Client: What is the target, and where does the binder sit?

Consultant: It is a bacterial acyl carrier protein. The binder, a 122-residue nanobody, sits against a surface of helices and adjoining loops, where exposed leucines lie among polar and acidic side chains. All structures and outcomes here are model predictions, and none has been checked by experiment.

Client: The target sequence is: MRMSIEADLGRFICSEVVPEGGVTRGEALISSGKVDSLGLLQILGYIEQNYGVTLLASGNPKDFESIHTLSAAILRARTRSV

The starting nanobody is: QVQLVESGGGLVQAGGSLRLSCAASGLTISAYIMGWFRQAPGKEREFVAAINRTGFTLYADSVKGRFTISRDNSKNTQYLQMNSLKPEDTAVYYCAARGRRRGSPGRVVYYWGQGTQVTVSS

Backbone model:
């Protein structure tokens, strides 16, 4: 069964990036302090490896606000890259 | 035992350049997300630059276009090339490695160097 991008990111972030406390789909990642810059780079590396998309950290900062907005950014980028 | 040892700091005039090195032992830098942080007196430690395992880089807005992070896996060393230095770049610069702790699945561990002083005079 294929997980949605949002479910997969949630699983990865909660298990590998923010293992204690976890995060919800709408929760702020960076402004909450749960994800620092190296944690963000870990997330971006995962996205590149598993979805073939390179999100620019200098792009729209709202894209990195939550798991939900990251998922939307991945979908937009995959549509453009095809 | 993991060790990160920074070098290359010093005193430089504004507009000058420095290259920082971070030699690692006890870990293989290609298996880690490597980074640079800095801390000025009386301020919180702040992110400067990072490079992930596949070579993807991230920079703080304040250093974009002036600083370049790189690594040499054969020397197990990462570098920070700092150009067009400004007095506000004055800080202790720290090497960092982010990875997983063996034997504790899902645990994130950070290793830190001792820091190297960079002073930019006007």
């Amino acid at each position: 069964m294929r997980m949605s991008i949002e479910a997969d990111l949630g699983r990865f972030i909660c298990s590998e990036v923010v293992p204690e406390g976890g995060v919800t789909r709408g929760e702020a990642l960076i402004s909450s302090g749960k994800v620092d810059s190296l944690g963000l780079l870990q997330i971006l590396g995962y996205i590149e490896q598993n979805y073939g998309v390179t999100l620019l950290a200098s792009g729209n900062p709202k894209d990195f606000e939550s798991i939900h907005t990251l998922s939307a950014a991945i979908l937009r980028a995959r549509t453009r890259s095809v | 035992q993991v060790q990160l040892v920074e070098s290359g700091g010093g005193l430089v005039q504004a507009g000058g350049s420095l290259r920082l090195s971070c030699a690692a032992s006890g870990l293989t830098i290609s298996a880690y997300i490597m980074g640079w942080f800095r801390q000025a007196p009386g301020k919180e430690r702040e992110f400067v630059a990072a490079i992930n395992r596949t070579g993807f880089t991230l920079y703080a807005d304040s250093v974009k276009g002036r600083f370049t992070i790189s690594r040499d896996n054969s020397k197990n060393t990462q570098y920070l090339q700092m150009n067009s230095l400004k007095p506000e770049d004055t800080a202790v610069y720290y090497c960092a490695a982010r990875g997983r702790r063996r034997g504790s699945p899902g645990r994130v561990v950070y290793y830190w160097g001792q820091g190297t002083q960079v002073t930019v005079s006007s």

Numbering runs sequentially along each chain, without an antibody scheme. What does the binder substitution Arg98Glu do?

Consultant: It is predicted to be damaging. In CDR3, Arg98 hydrogen-bonds to the target's Val17 backbone and Gln42 and rests against Leu38. With glutamate, the binder cannot be placed reliably. Losing those hydrogen bonds and bringing negative charge near the target's Asp36 are plausible causes.

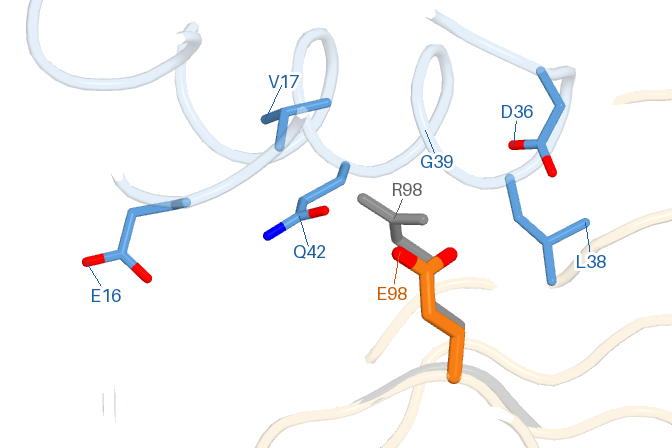
Arg98Glu laid onto the earlier pose near target Val17, Asp36, Leu38 and Gln42, with the old side chain gray, the new one orange and target residues blue. Here and below, any dashes link polar atoms that lie close in one sampled model; the text goes by what most predictions agree on, which may be fewer bonds.

Client: What about Ile33Phe, in CDR1?

Consultant: Predicted affinity rises sharply, making this the best design so far. Ile33 touches target Leu38 and Gln42, whereas Phe33 meets Leu41 and Gln42. The binder shifts: its framework Phe37 gains target Leu41, its Phe47 trades Ser37 and Leu38 for Leu41 and Leu56, and its Ala50 leaves Leu38. The larger ring may favor a seating that covers the leucines better.

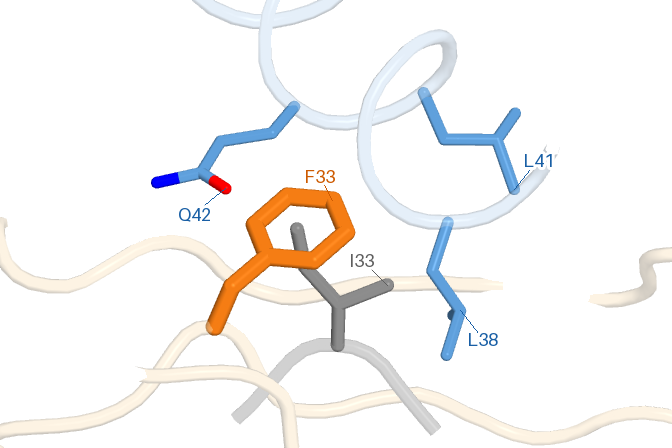
Ile33Phe beside target Leu38, Leu41 and Gln42.

Client: With Phe33 in place, how does Phe56Met fare in CDR2?

Consultant: It ranks far lower. The binder's Phe56 now lies against target Glu48 and Gln49, and methionine leaves the pose uncertain. A flexible chain may be a poor replacement for a flat ring resting on those long side chains.

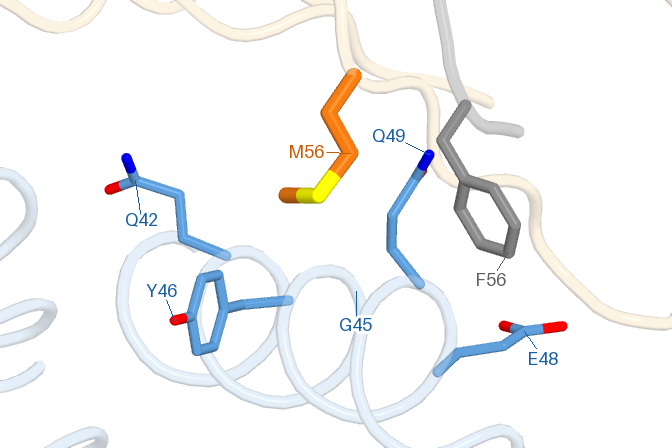
Phe56Met near target Glu48 and Gln49.

Client: And Phe33Thr, Phe56Tyr and Arg98Asn together?

Consultant: That variant is predicted to bind much worse, with no dependable pose. It removes the ring against target Leu41, alters the one against Glu48 and Gln49, and loses an arginine that now also forms a salt bridge with target Asp36. Their separate effects cannot be told apart.

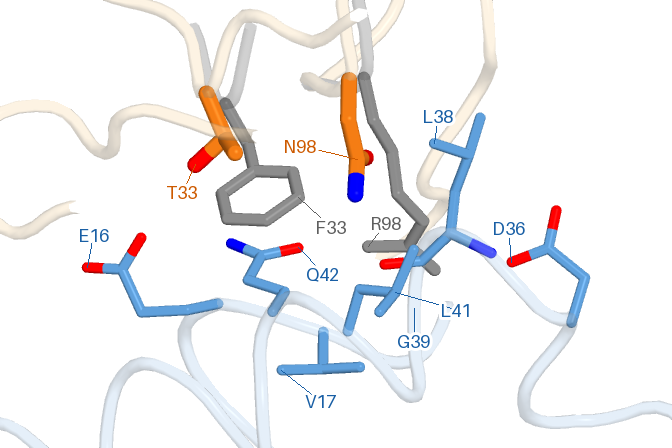
Arg98Asn and Phe33Thr laid onto the earlier pose near target Asp36, Leu38, Leu41 and Gln42.

Client: What happens with Leu58Trp and Tyr59Phe in CDR2, plus Gly106Trp in CDR3?

Consultant: The modelled interaction gets weaker. Leu58 contacts target Leu41, Gly45 and Leu56, but tryptophan keeps only Gly45. Phe59 loses a faint contact with target Leu56, and Trp106, like glycine, merely grazes Pro19 and Glu20. Tryptophan may be too bulky at 58, though this variant does not isolate it.

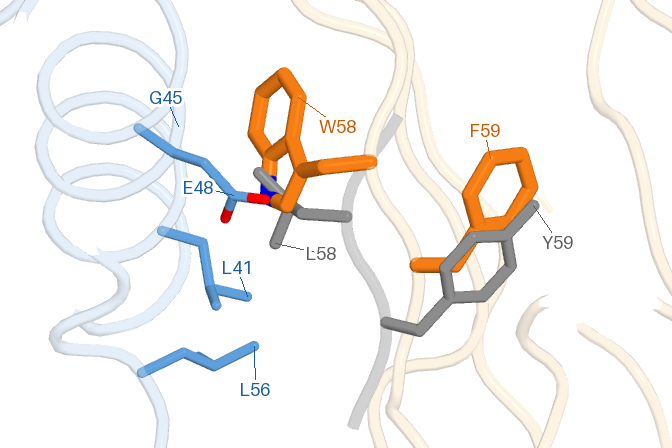
Leu58Trp and Tyr59Phe near target Leu41, Gly45 and Leu56.

Client: How about Arg98Tyr?

Consultant: Predicted affinity falls steeply, and the binder's placement becomes unreliable. Arg98 links the target's Val17 backbone, Asp36 and Gln42 while lying along Leu38 and Gly39. Tyrosine offers bulk, but probably cannot replace that charge and branching set of hydrogen bonds.

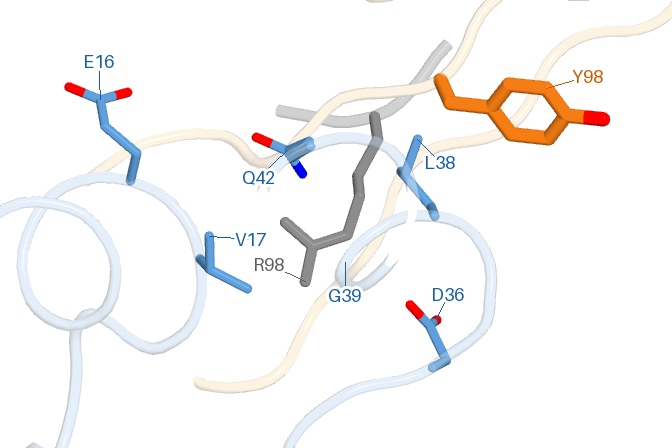
Arg98Tyr near target Val17, Asp36, Leu38 and Gln42.

Client: Suppose we combine Phe33Ile, Phe56Leu and, in CDR3, Pro105Ser?

Consultant: The combination is predicted to be tolerated, ranking about level, so the best design so far stays. Ile33 touches target Leu38, Leu41 and Gln42, while Leu56 of the binder leaves Glu48 and Gln49 for the target's Leu41, Leu44 and Leu56. Ser105 gives up a marginal contact with target Glu20. The binder shifts, and its Phe47 and Ala50 regain their starting contacts. This alternative seating may compensate for the missing rings.

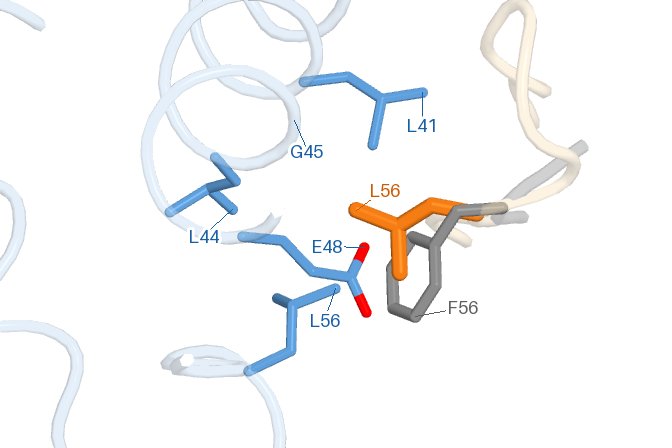
Phe56Leu, with the old binder laid onto the new pose, near target Leu41, Leu44, Glu48 and Leu56.

Client: What of Leu58Met, with Val108Ile and Tyr110Ser in CDR3?

Consultant: This variant ranks higher and becomes the best design so far. Met58 keeps target Gly45 and exchanges Leu41 and Leu56 for Leu44. Ile108 reaches target Val17 and Val18 instead of Pro19. Ser110 preserves tyrosine's hydrogen bond to target Asp36 but vacates Leu38, which the binder's Phe33 and Ala96 now touch. Although Arg98 loses its bond to target Gln42, the smaller serine may allow a closer fit around Leu38. The credit belongs to the group.

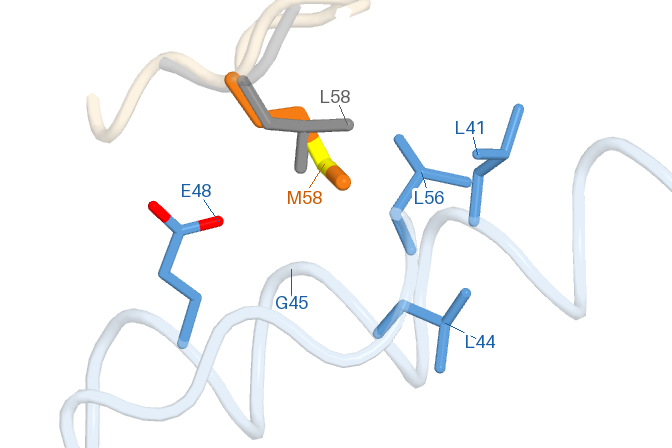
Leu58Met near target Leu41, Leu44, Gly45 and Leu56.

Client: Carrying those three forward, what does Tyr59Gln do?

Consultant: The ranking hardly moves, so Tyr59 stays. Both side chains only brush target Leu56, suggesting a peripheral position. Elsewhere, the binder's Arg98 regains target Gln42 and its Ile108 loses Val18.

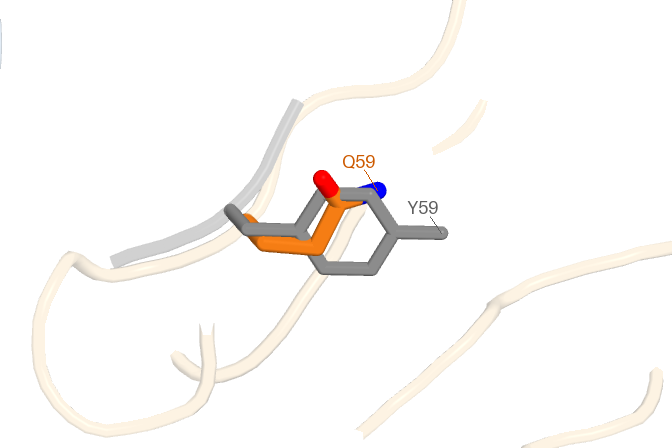
Tyr59Gln, with no target residue close enough to be drawn.

Client: And Phe33Leu, Ile108Val and Ser110Ile?

Consultant: Together they are predicted to be severely damaging. Leu33 keeps target Leu38 and Gln42 but misses Leu41, and Val108 returns to Pro19. Ile110 touches target Asp36 and Leu38, but has no hydroxyl to bond with the aspartate. The binder's Gly106 also loses a backbone hydrogen bond with target Glu20. Poorer leucine coverage and a greasy group against a charge could both contribute.

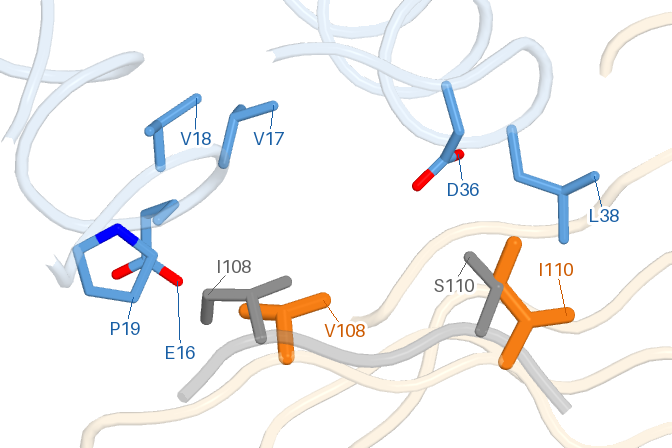
Ile108Val and Ser110Ile near target Val17, Pro19, Asp36 and Leu38.

Client: How does Met58Lys compare?

Consultant: It is predicted to bind worse. Lysine forms a salt bridge with target Glu48 but gives up methionine's contacts with Leu44 and Gly45, and the binder's Phe47 loses target Leu56. A charge pair that is probably exposed to water seems not to repay the lost nonpolar contact.

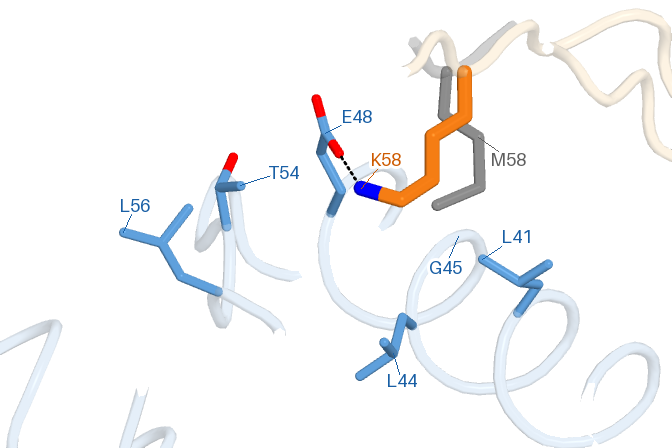
Met58Lys near target Leu44, Gly45 and Glu48.

Client: What does Arg98Tyr do in the current design?

Consultant: It ranks lower. Here tyrosine settles against target Leu38, Gly39 and Gln42, and the binder's Trp112 gains Leu38. However, the Asp36 salt bridge and the hydrogen bond to the Val17 backbone disappear, as does the binder's backbone link to Glu20. Extra packing apparently cannot replace those polar contacts.

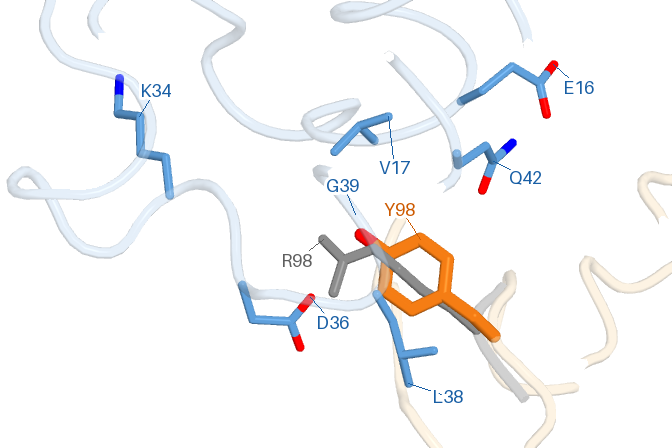
Arg98Tyr near target Val17, Asp36, Leu38, Gly39 and Gln42.

Client: What about Arg53Thr, in CDR2?

Consultant: Predicted affinity is essentially unchanged, and the substitution is not kept. Arg53 forms a salt bridge with target Glu16, while threonine makes no lasting contact. That bridge may be worth little, or the hydrogen bond that the binder's Arg98 regains with target Gln42 may offset its loss.

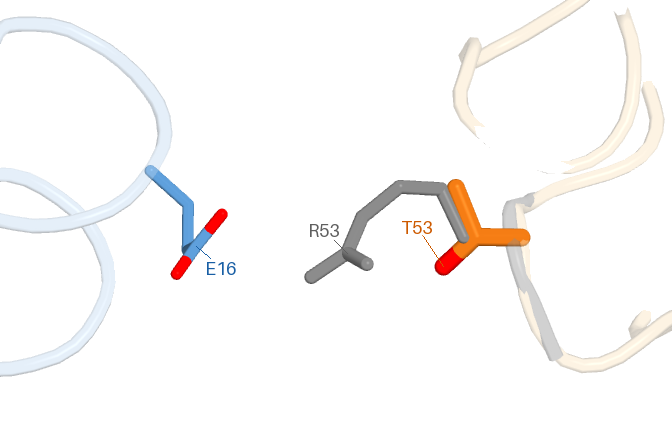
Arg53Thr near target Glu16.

Client: And Gly106Met?

Consultant: This is predicted to be advantageous, and gives the best design so far. Methionine retains glycine's backbone hydrogen bond with target Glu20 and adds contact with Pro19 and Glu20. The binder's Arg100 also gains target Pro19 and its Arg98 recovers Gln42, though its Ile108 leaves Val17 and Val18. The flexible side chain probably helps by covering the proline without disturbing the backbone pairing.

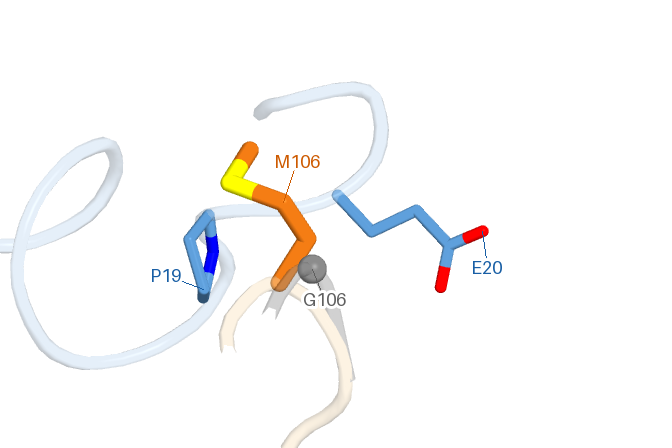
Gly106Met beside target Pro19 and Glu20.

Client: With Met106 retained, what does Tyr59Leu do?

Consultant: It is predicted to be tolerated, without a gain, so tyrosine remains. Only a glancing contact with target Leu56 is lost, which again suggests that this binder position contributes little.

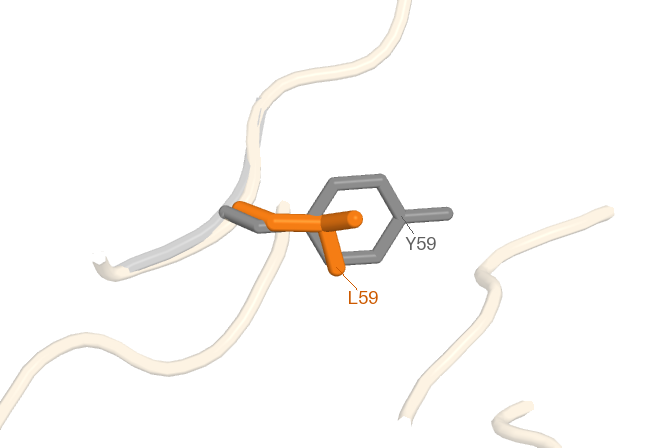
Tyr59Leu, with no target residue near enough to be drawn.

Client: How do Phe33Val, Phe56Leu and Met106Gly fare?

Consultant: The modelled interaction gets much weaker. Val33 touches the same target residues as phenylalanine, with a smaller side chain. The binder's Leu56 moves from target Glu48 and Gln49 to Leu41 and Leu44, and Gly106 lets go of Pro19 and Glu20. As the pose shifts, the binder's Phe37 and Phe47 lose target Leu41, although its Asn52 gains it. Undoing Met106 probably explains part of the loss.

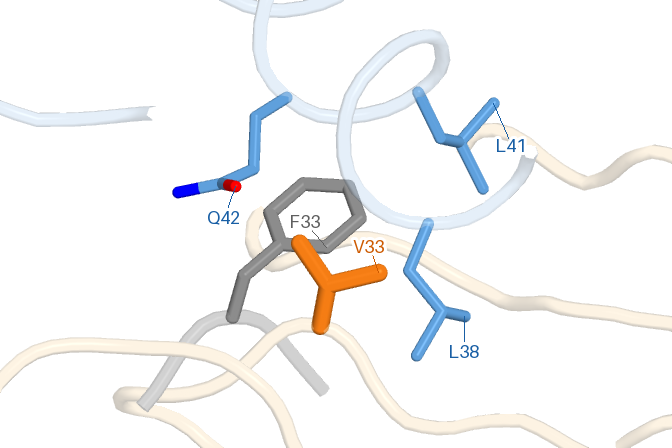
Phe33Val beside target Leu38, Leu41 and Gln42.

Client: What about Arg53Ala, Phe56Leu and, in CDR3, Arg100Phe?

Consultant: That variant ranks far lower. Ala53 loses the bridge to target Glu16, and the binder's Leu56 keeps Gln49 but not Glu48. Arg100 hydrogen-bonds to the target's Ser15 backbone and contacts Pro19, whereas phenylalanine only skims both. The binder's Met106 also loses its backbone bond to Glu20. Since threonine is tolerated at 53, positions 56 and 100 are the likelier causes.

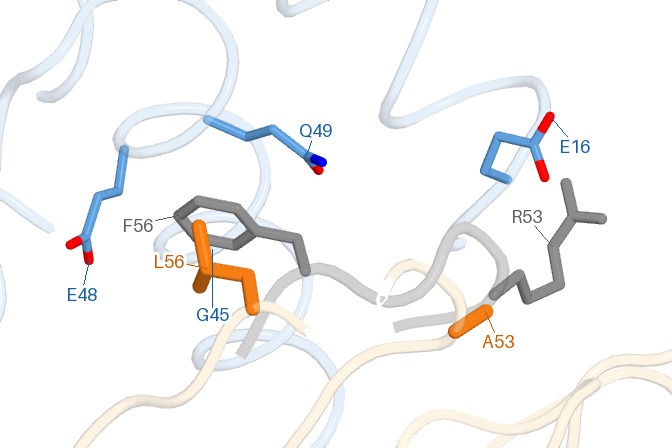
Phe56Leu and Arg53Ala near target Glu16, Glu48 and Gln49.

Client: Which design is best overall?

Consultant: The one with Ile33Phe, Leu58Met, Gly106Met, Val108Ile and Tyr110Ser. It is predicted to bind far better than the start, with a confidently modelled interface.

Its sequence is: QVQLVESGGGLVQAGGSLRLSCAASGLTISAYFMGWFRQAPGKEREFVAAINRTGFTMYADSVKGRFTISRDNSKNTQYLQMNSLKPEDTAVYYCAARGRRRGSPMRIVSYWGQGTQVTVSS

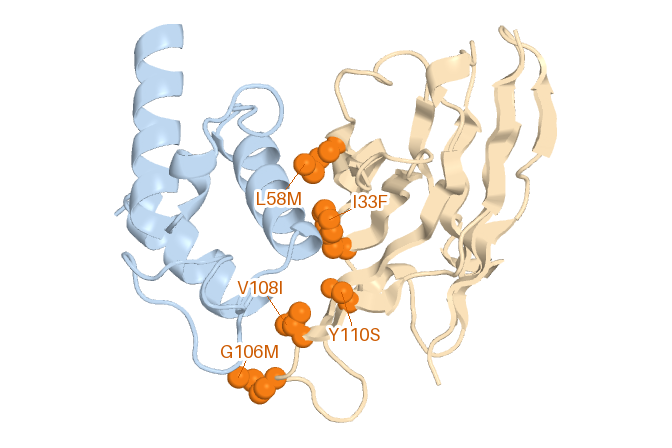
The final complex, with the target pale blue, the binder pale orange and side chains that differ from the start as orange spheres.

Client: So what does this target want from a binder?

Consultant: The predictions favor nonpolar cover for its Leu38, Leu41 and Leu44, supplied by the binder's Phe33, Phe37, Phe47 and Met58. They favor a ring at binder position 56 against target Glu48 and Gln49, although Ile33 with leucine at 56 does comparably in a shifted pose.

Beside that patch, they favor arginine at binder position 98 to engage target Asp36, Gln42 and the Val17 backbone. On less direct evidence, a small hydroxyl at 110 suits target Asp36, and arginine at 100 suits the Ser15 backbone. Methionine at 106 covers target Pro19 while keeping the backbone bond to Glu20. Binder positions 53 and 59 look permissive.

The predictions argue against replacing Arg98, or putting methionine at 56 or lysine at 58. A salt bridge alone is no assurance of a predicted gain, especially when it costs nonpolar contact.